The binder covered a largely hydrophobic, mostly helical surface of a bacterial anaerobic benzoate catabolism transcriptional regulator. Aliphatic and aromatic side chains formed most of this patch, with polar and charged groups among them.

Target sequence: MAPIDDFPIRLGRILRKARTSKGLSQEKLAELAGLHRTYIGMVERGEKNISLINYVRISLALDTPPQEFIAELYNNASTTTHIT

The starting design, a 93-residue minibinder, had this sequence: SKEQEKKDAKLIKEAMELFKDLGDEVSKKFLEFLDAVKKGDLEGSKKAAHEFIGAMFKAIIEKGMEDSTTIRIVMSLLRMVVRSVKKVAAANQ

Structure prediction before any mutation:
Amino acid sequence: MAPIDDFPIRLGRILRKARTSKGLSQEKLAELAGLHRTYIGMVERGEKNISLINYVRISLALDTPPQEFIAELYNNASTTTHIT
Amino acid sequence: SKEQEKKDAKLIKEAMELFKDLGDEVSKKFLEFLDAVKKGDLEGSKKAAHEFIGAMFKAIIEKGMEDSTTIRIVMSLLRMVVRSVKKVAAANQ
């Protein structure tokens, strides 16, 4: 069985971590990015495939170049498939 | 898999056409990434991926490219880049 592609779930977790590390609520991030709070919540939970423009808006609102979040998907944490 | 390789080859063709609109630097960085992956060079692949993705987003932002075809190709490329680097990492363990 091929591995399930969990790209939206993993990207959403990274974005949530970045937001919380900066002390921002979902509402405040949505305000800064020009998006609705419910959209931020869905993206962070991996329930919504993020569009290119909305991803850029979020990255700018987080003051983080967009390639940095993608790099987290393939760096050391992303190569660990099992904890146990 | 053979099916994934065919999908990637098609994606690469679409991407190279898109990169004509984004600029030669994006094309150059993408080809450098593909070469590093082919060589199985993990740290080179990570560095090249970072540079390619940065150049691609910079060009997209500067040129205001927001059409649905661009979005589809870019999101597919991001998935392929992540998959490719992880495959190199697994092979090097």

Its helices 3 and 4 lay across the target, from L52, I53 and V56 to I70 and Y74. All structures and binding outcomes here came from computation, not experiment. Each variant was built on, and compared with, the best design so far, called the reference.

## Variant 1: E66->K

Binder E66, in the loop between helices 3 and 4, rested against target I53. Reversing its charge gave a predicted gain, and K66 was carried forward. The lysine only grazed I53, while binder K86 gained contact with target Y74. These contacts did not clearly explain the improvement.

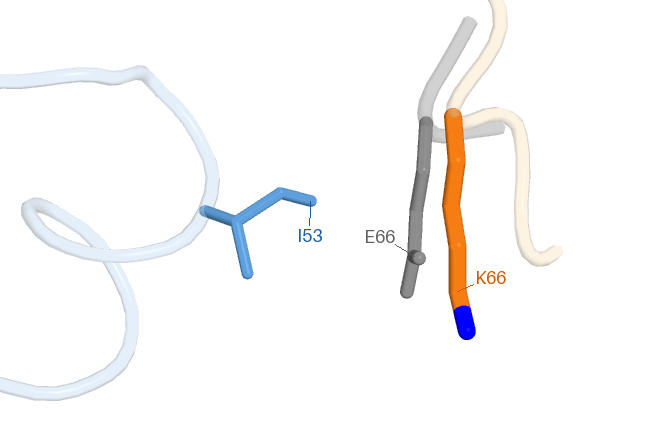
E66->K is shown beside target I53, with the old side chain gray, the new one orange and the target's residues blue. Each close-up shows one of several predicted models, with close polar atoms joined by dashes; the text goes by what most predictions agree on, which may be fewer bonds.

## Variant 2: I61->F + V85->W

Binder I61 in helix 3 touched target V56, and binder V85 in helix 4 touched target Y74. With both made aromatic, the variant ranked far worse and was dropped. No reliable complex could be modelled. Crowding was plausible, but the pair did not separate the effects of the mutations.

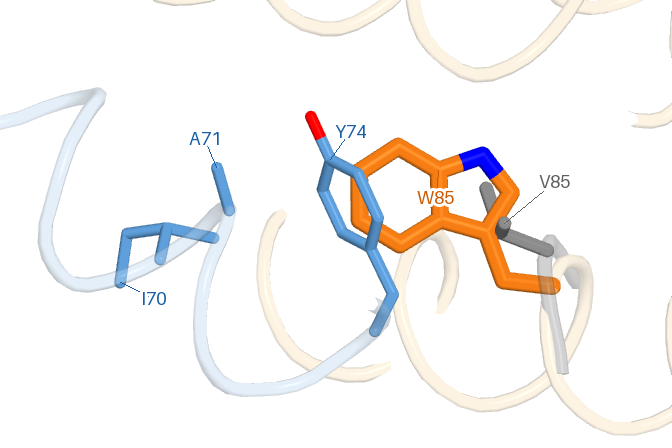
V85->W is overlaid on the reference pose near target I70, A71 and Y74.

## Variant 3: I53->L

Binder I53 in helix 3 lay against target Q67 and I70. Leucine improved predicted binding and joined the reference. It kept the same partners, but nearby packing shifted: binder F57 exchanged target L52 for Q67, and target Y74 met binder V81 instead of K86. Moving the side-chain branch away from the backbone may have suited the helix and eased packing.

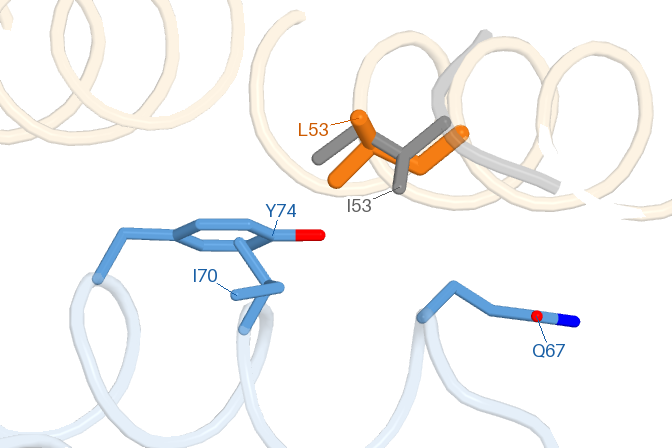
I53->L is shown with target Q67, I70 and Y74.

## Variant 4: I60->Y

Binder I60 in helix 3 contacted target L52. Tyrosine left predicted binding essentially unchanged and was not kept. The ring still met L52, and binder I71 gained contact with target I53. The site apparently had room for a larger residue without rewarding it.

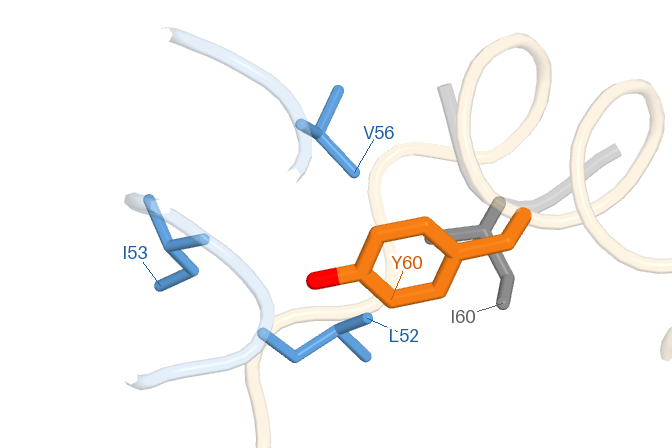
I60->Y is shown with target L52, I53 and V56.

## Variant 5: F57->Q + K86->L

Binder F57 in helix 3 sat among target Y55, V56, P66 and Q67, while binder K86 in helix 4 lay near the like charge of target R10. The pair caused a large predicted loss and was rejected. No dependable binding arrangement emerged. Losing the nonpolar ring may have outweighed any relief of charge repulsion, although neither mutation was tested alone.

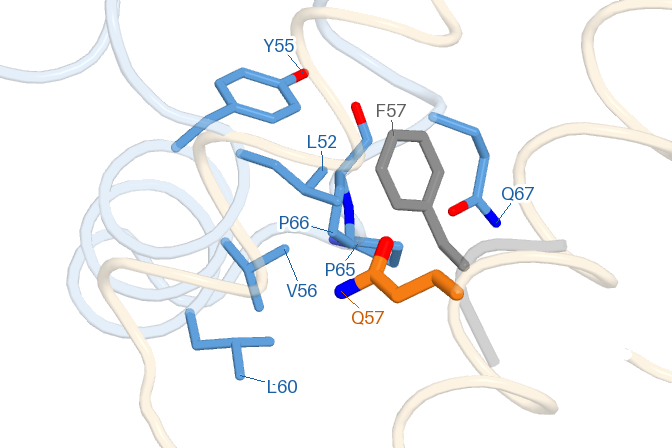
F57->Q is overlaid on the reference pose near target Y55, V56, P66 and Q67.

## Variant 6: A49->Y

The methyl group of binder A49 in helix 3 touched target Y74. The tyrosine variant was a far poorer predicted binder, so alanine stayed. The binder could not be placed with confidence, probably because a ring did not fit where the helix approached Y74 so closely.

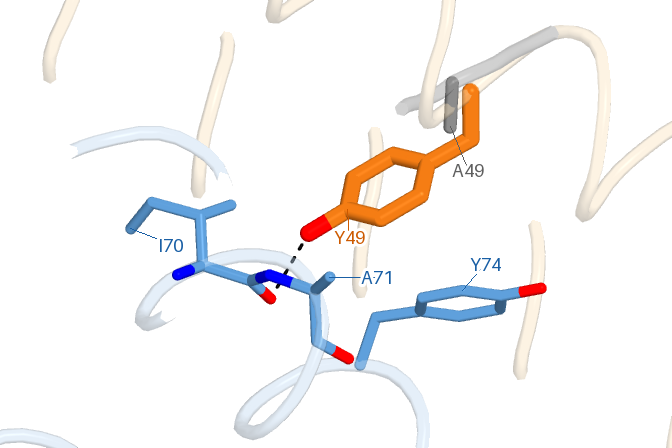
A49->Y is shown with target I70, A71 and Y74.

## Variant 7: F57->K + K86->M

Lysine replaced the binder ring that met target Y55, V56, P66 and Q67, and methionine removed the charge near target R10. Predicted binding was greatly reduced, and the reference stood. The modelled placement was again uncertain. Burying a charge among nonpolar groups was a likely cost, though a contribution from M86 could not be excluded.

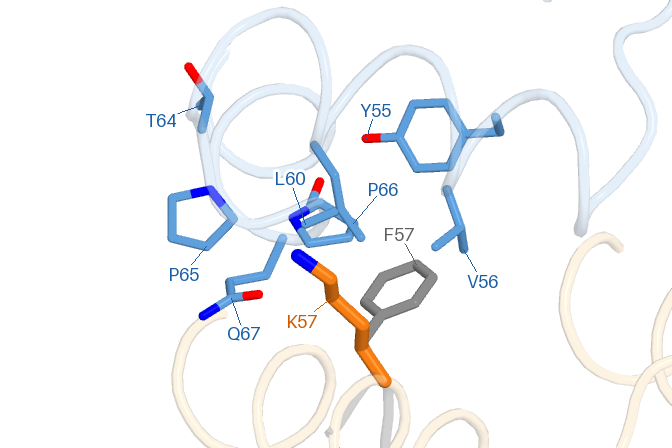
F57->K is overlaid on the reference pose near target Y55, V56, P66 and Q67.

## Variant 8: F57->Y

This mutation added only a hydroxyl to binder F57, in its site beside target V56 and P66. It was predicted to destabilize the complex markedly and was discarded. Tyrosine kept target Y55 and P66 and reached L52, but lost V56 and Q67. The hydroxyl's bulk or polarity may have displaced the ring.

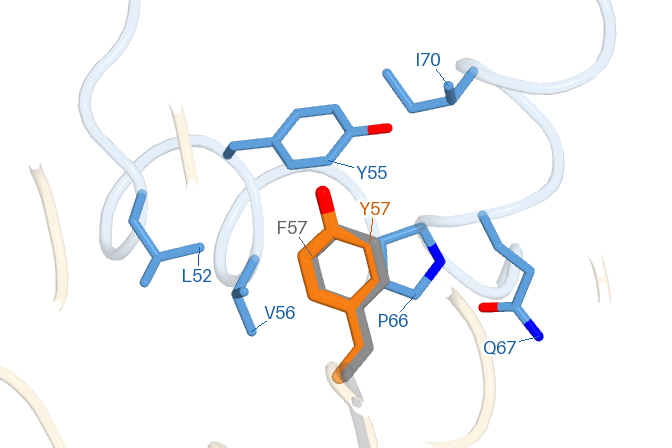
F57->Y is shown with target L52, Y55, V56, P66, Q67 and I70.

## Variant 9: F57->W

Tryptophan offered a larger ring to the same target partners of binder F57. It ranked far worse, and phenylalanine remained. The indole kept all those partners and added target L52, which binder M75 no longer touched. The site seemed to require a particular size and shape, for which extra contact was no substitute.

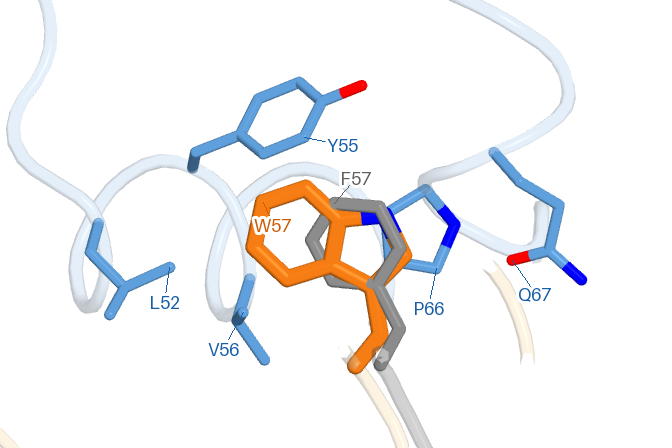
F57->W is shown with target L52, Y55, V56, P66 and Q67.

## Variant 10: V82->I

Binder V82 in helix 4 leaned on target L73. Isoleucine ranked about the same and was not adopted. It reached target F7 and I70 as well as L73, so the added carbon appeared to fit, but the contacts did not reveal why it brought no benefit.

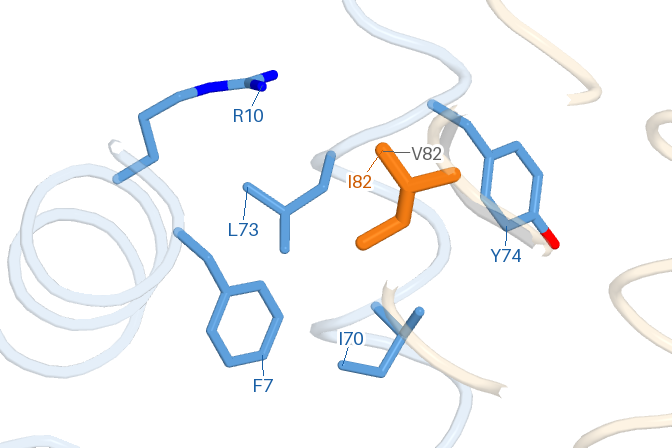
V82->I is shown with target F7, R10, I70, L73 and Y74.

## Variant 11: K46->V

Binder K46 in helix 3 lay along target Y74. Valine reduced predicted binding and was set aside. Contact with Y74 persisted, but a short side chain branched at its beta carbon may have suited the helix or the neighboring ring less well than flexible lysine.

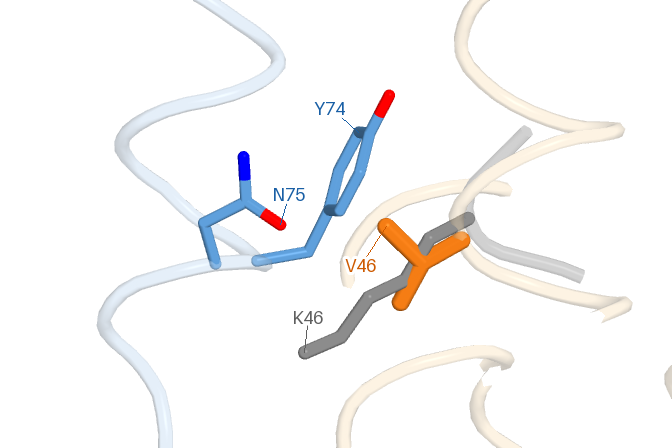
K46->V is shown with target Y74 and N75.

## Variant 12: K46->I

Isoleucine next replaced binder K46 against target Y74. A large predicted loss followed, and lysine was retained. Isoleucine also touched Y74. Since it fared worse than the smaller valine, added hydrophobic bulk apparently could not offset an unsuitable branched shape.

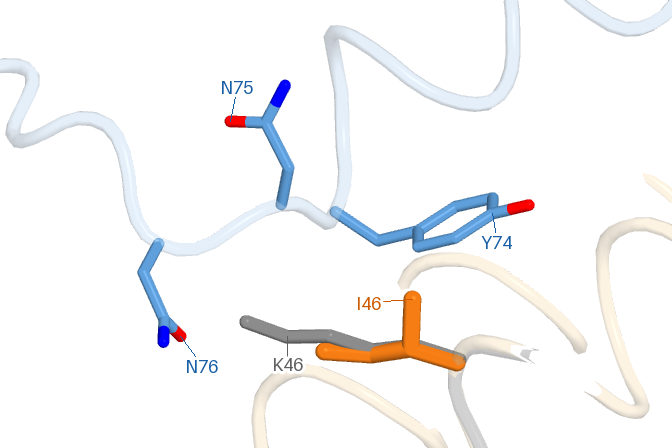
K46->I is shown with target Y74, N75 and N76.

## Variant 13: V85->W

Binder V85, which touched target Y74, was now mutated alone. The variant was a much poorer predicted binder and was dropped. It yielded no trustworthy complex, suggesting too little room beside Y74. This mutation was enough to account for variant 2, leaving the effect of I61->F unknown.

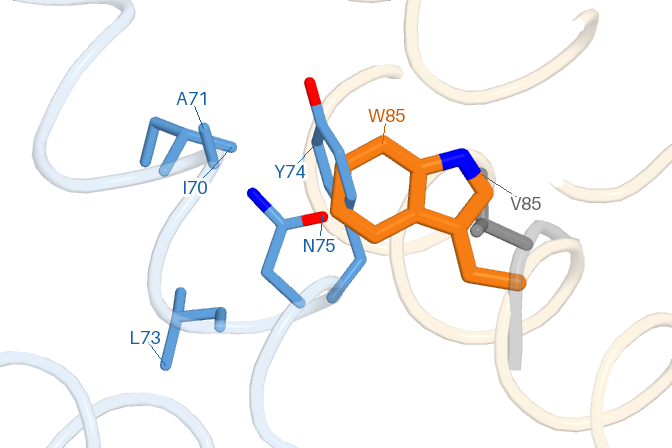
V85->W is overlaid on the reference pose near target I70, A71, L73, Y74 and N75.

## Variant 14: H50->Y + L53->A

In helix 3, binder H50 touched target Q67 and E68, with a hydrogen bond to E68 and a backbone hydrogen bond to Y74. Binder L53 met target Q67 and I70. The double mutant ranked worse and was not kept.

Y50 preserved the histidine's interactions, whereas A53 lost target I70. Binder F57 gained target L52 and I70, and binder K86 replaced V81 against target Y74. Lost leucine packing was the likelier cause, though it was not isolated.

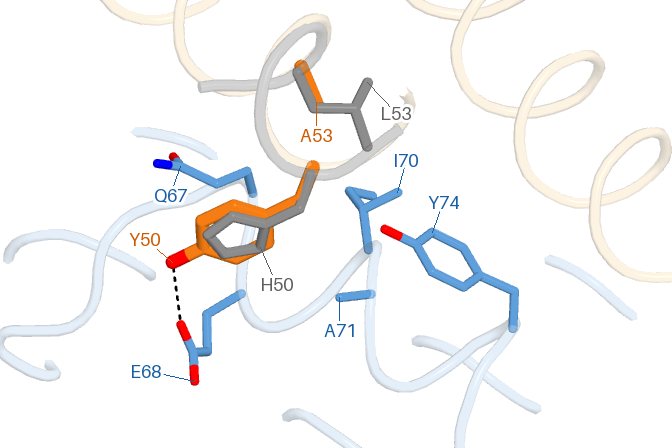
H50->Y + L53->A is shown with target Q67, E68, I70, A71 and Y74.

## Variant 15: M75->I

In the reference, binder M75 in helix 4 contacted target L52. Isoleucine was predicted to destabilize the complex, so methionine stayed. The L52 contact survived, and binder K86 gained target Y74. The contacts left the loss unexplained, though methionine's flexibility may have allowed a better fit.

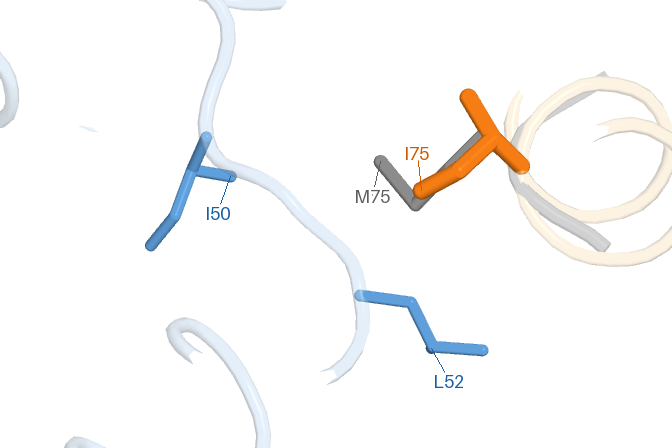
M75->I is shown with target I50 and L52.

## Variant 16: K66->F + I71->D

Binder K66 in the loop lightly touched target I53, and binder I71 in helix 4 met target L52. Together the mutations improved predicted binding, and both entered the reference.

F66 spread over target L52, I53 and V56. D71 contacted target S51 and L52 and hydrogen-bonded to the L52 backbone. The ring plausibly buried nonpolar surface while the carboxylate satisfied a backbone amide, but neither could be credited alone.

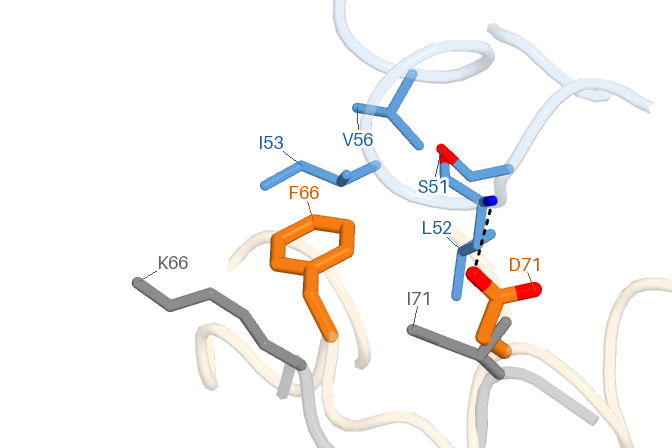
K66->F + I71->D is shown with target S51, L52, I53 and V56.

## Variant 17: K46->Q + I61->L

In the new reference, binder K46 touched target Y74 and made a backbone hydrogen bond to it, while binder I61 met target V56. Predicted binding was about unchanged, and neither mutation was carried forward. Those interactions all persisted, and Q46 added a hydrogen bond to target N75. Glutamine, like lysine, lacks a beta branch, which may explain why it was tolerated.

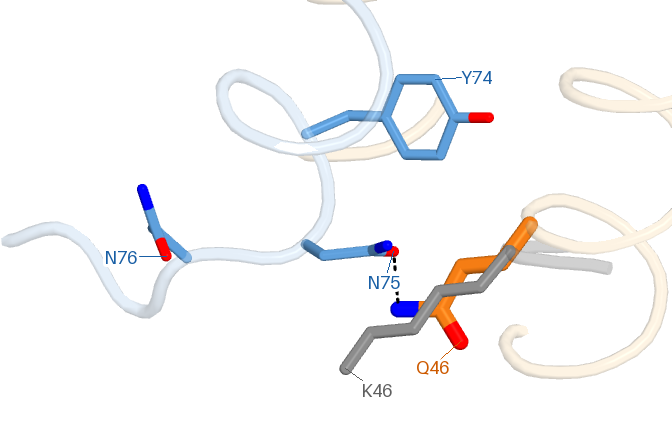
K46->Q is shown with target Y74, N75 and N76.

## Variant 18: H50->Y + D71->N

Binder H50 hydrogen-bonded to target E68 and Y74, and binder D71 to the backbone of target L52. The variant ranked level with the reference, which was retained. The hydrogen bonds survived, Y50 added target A71, N71 lost target S51, and binder F57 regained target L52. Barring offsetting effects, this suggested that binder position 71 needed no charge and that L53->A caused the loss in variant 14.

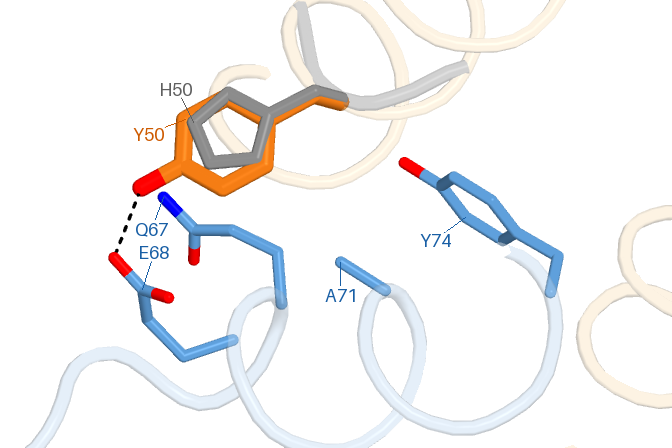
H50->Y is shown with target Q67, E68, A71 and Y74.

## What the target wants

The best design was variant 16, which carried I53->L + E66->F + I71->D and ranked far better than the start, with a confidently predicted interface.

Final sequence: SKEQEKKDAKLIKEAMELFKDLGDEVSKKFLEFLDAVKKGDLEGSKKAAHEFLGAMFKAIIEKGMFDSTTDRIVMSLLRMVVRSVKKVAAANQ

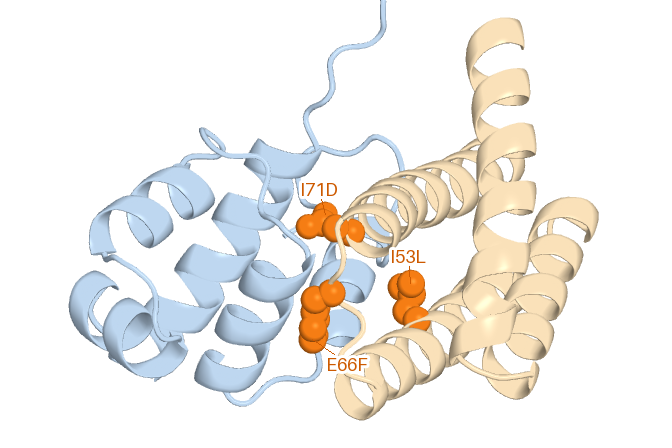
The final complex is shown with the target pale blue, the binder pale orange and the side chains that differ from the start as orange spheres.

The predictions favored a closely fitted hydrophobic center, with binder F57 among target Y55, V56, P66 and Q67, and binder L53 against target I70. Around target L52, they favored methionine at binder position 75 and phenylalanine at 66 paired with a small hydrogen-bond acceptor at 71. Around target Y74, they favored the binder's compact A49 and V85 and a flexible lysine or glutamine at 46. Histidine or tyrosine at binder position 50 maintained the modelled hydrogen bond to target E68.

The binder changes to avoid were large rings at 49 or 85, beta-branched residues at 46 or 75, probably alanine at 53, and replacement of F57, even by another aromatic residue. Extra bulk at 60 or 82 was tolerated but brought no predicted gain.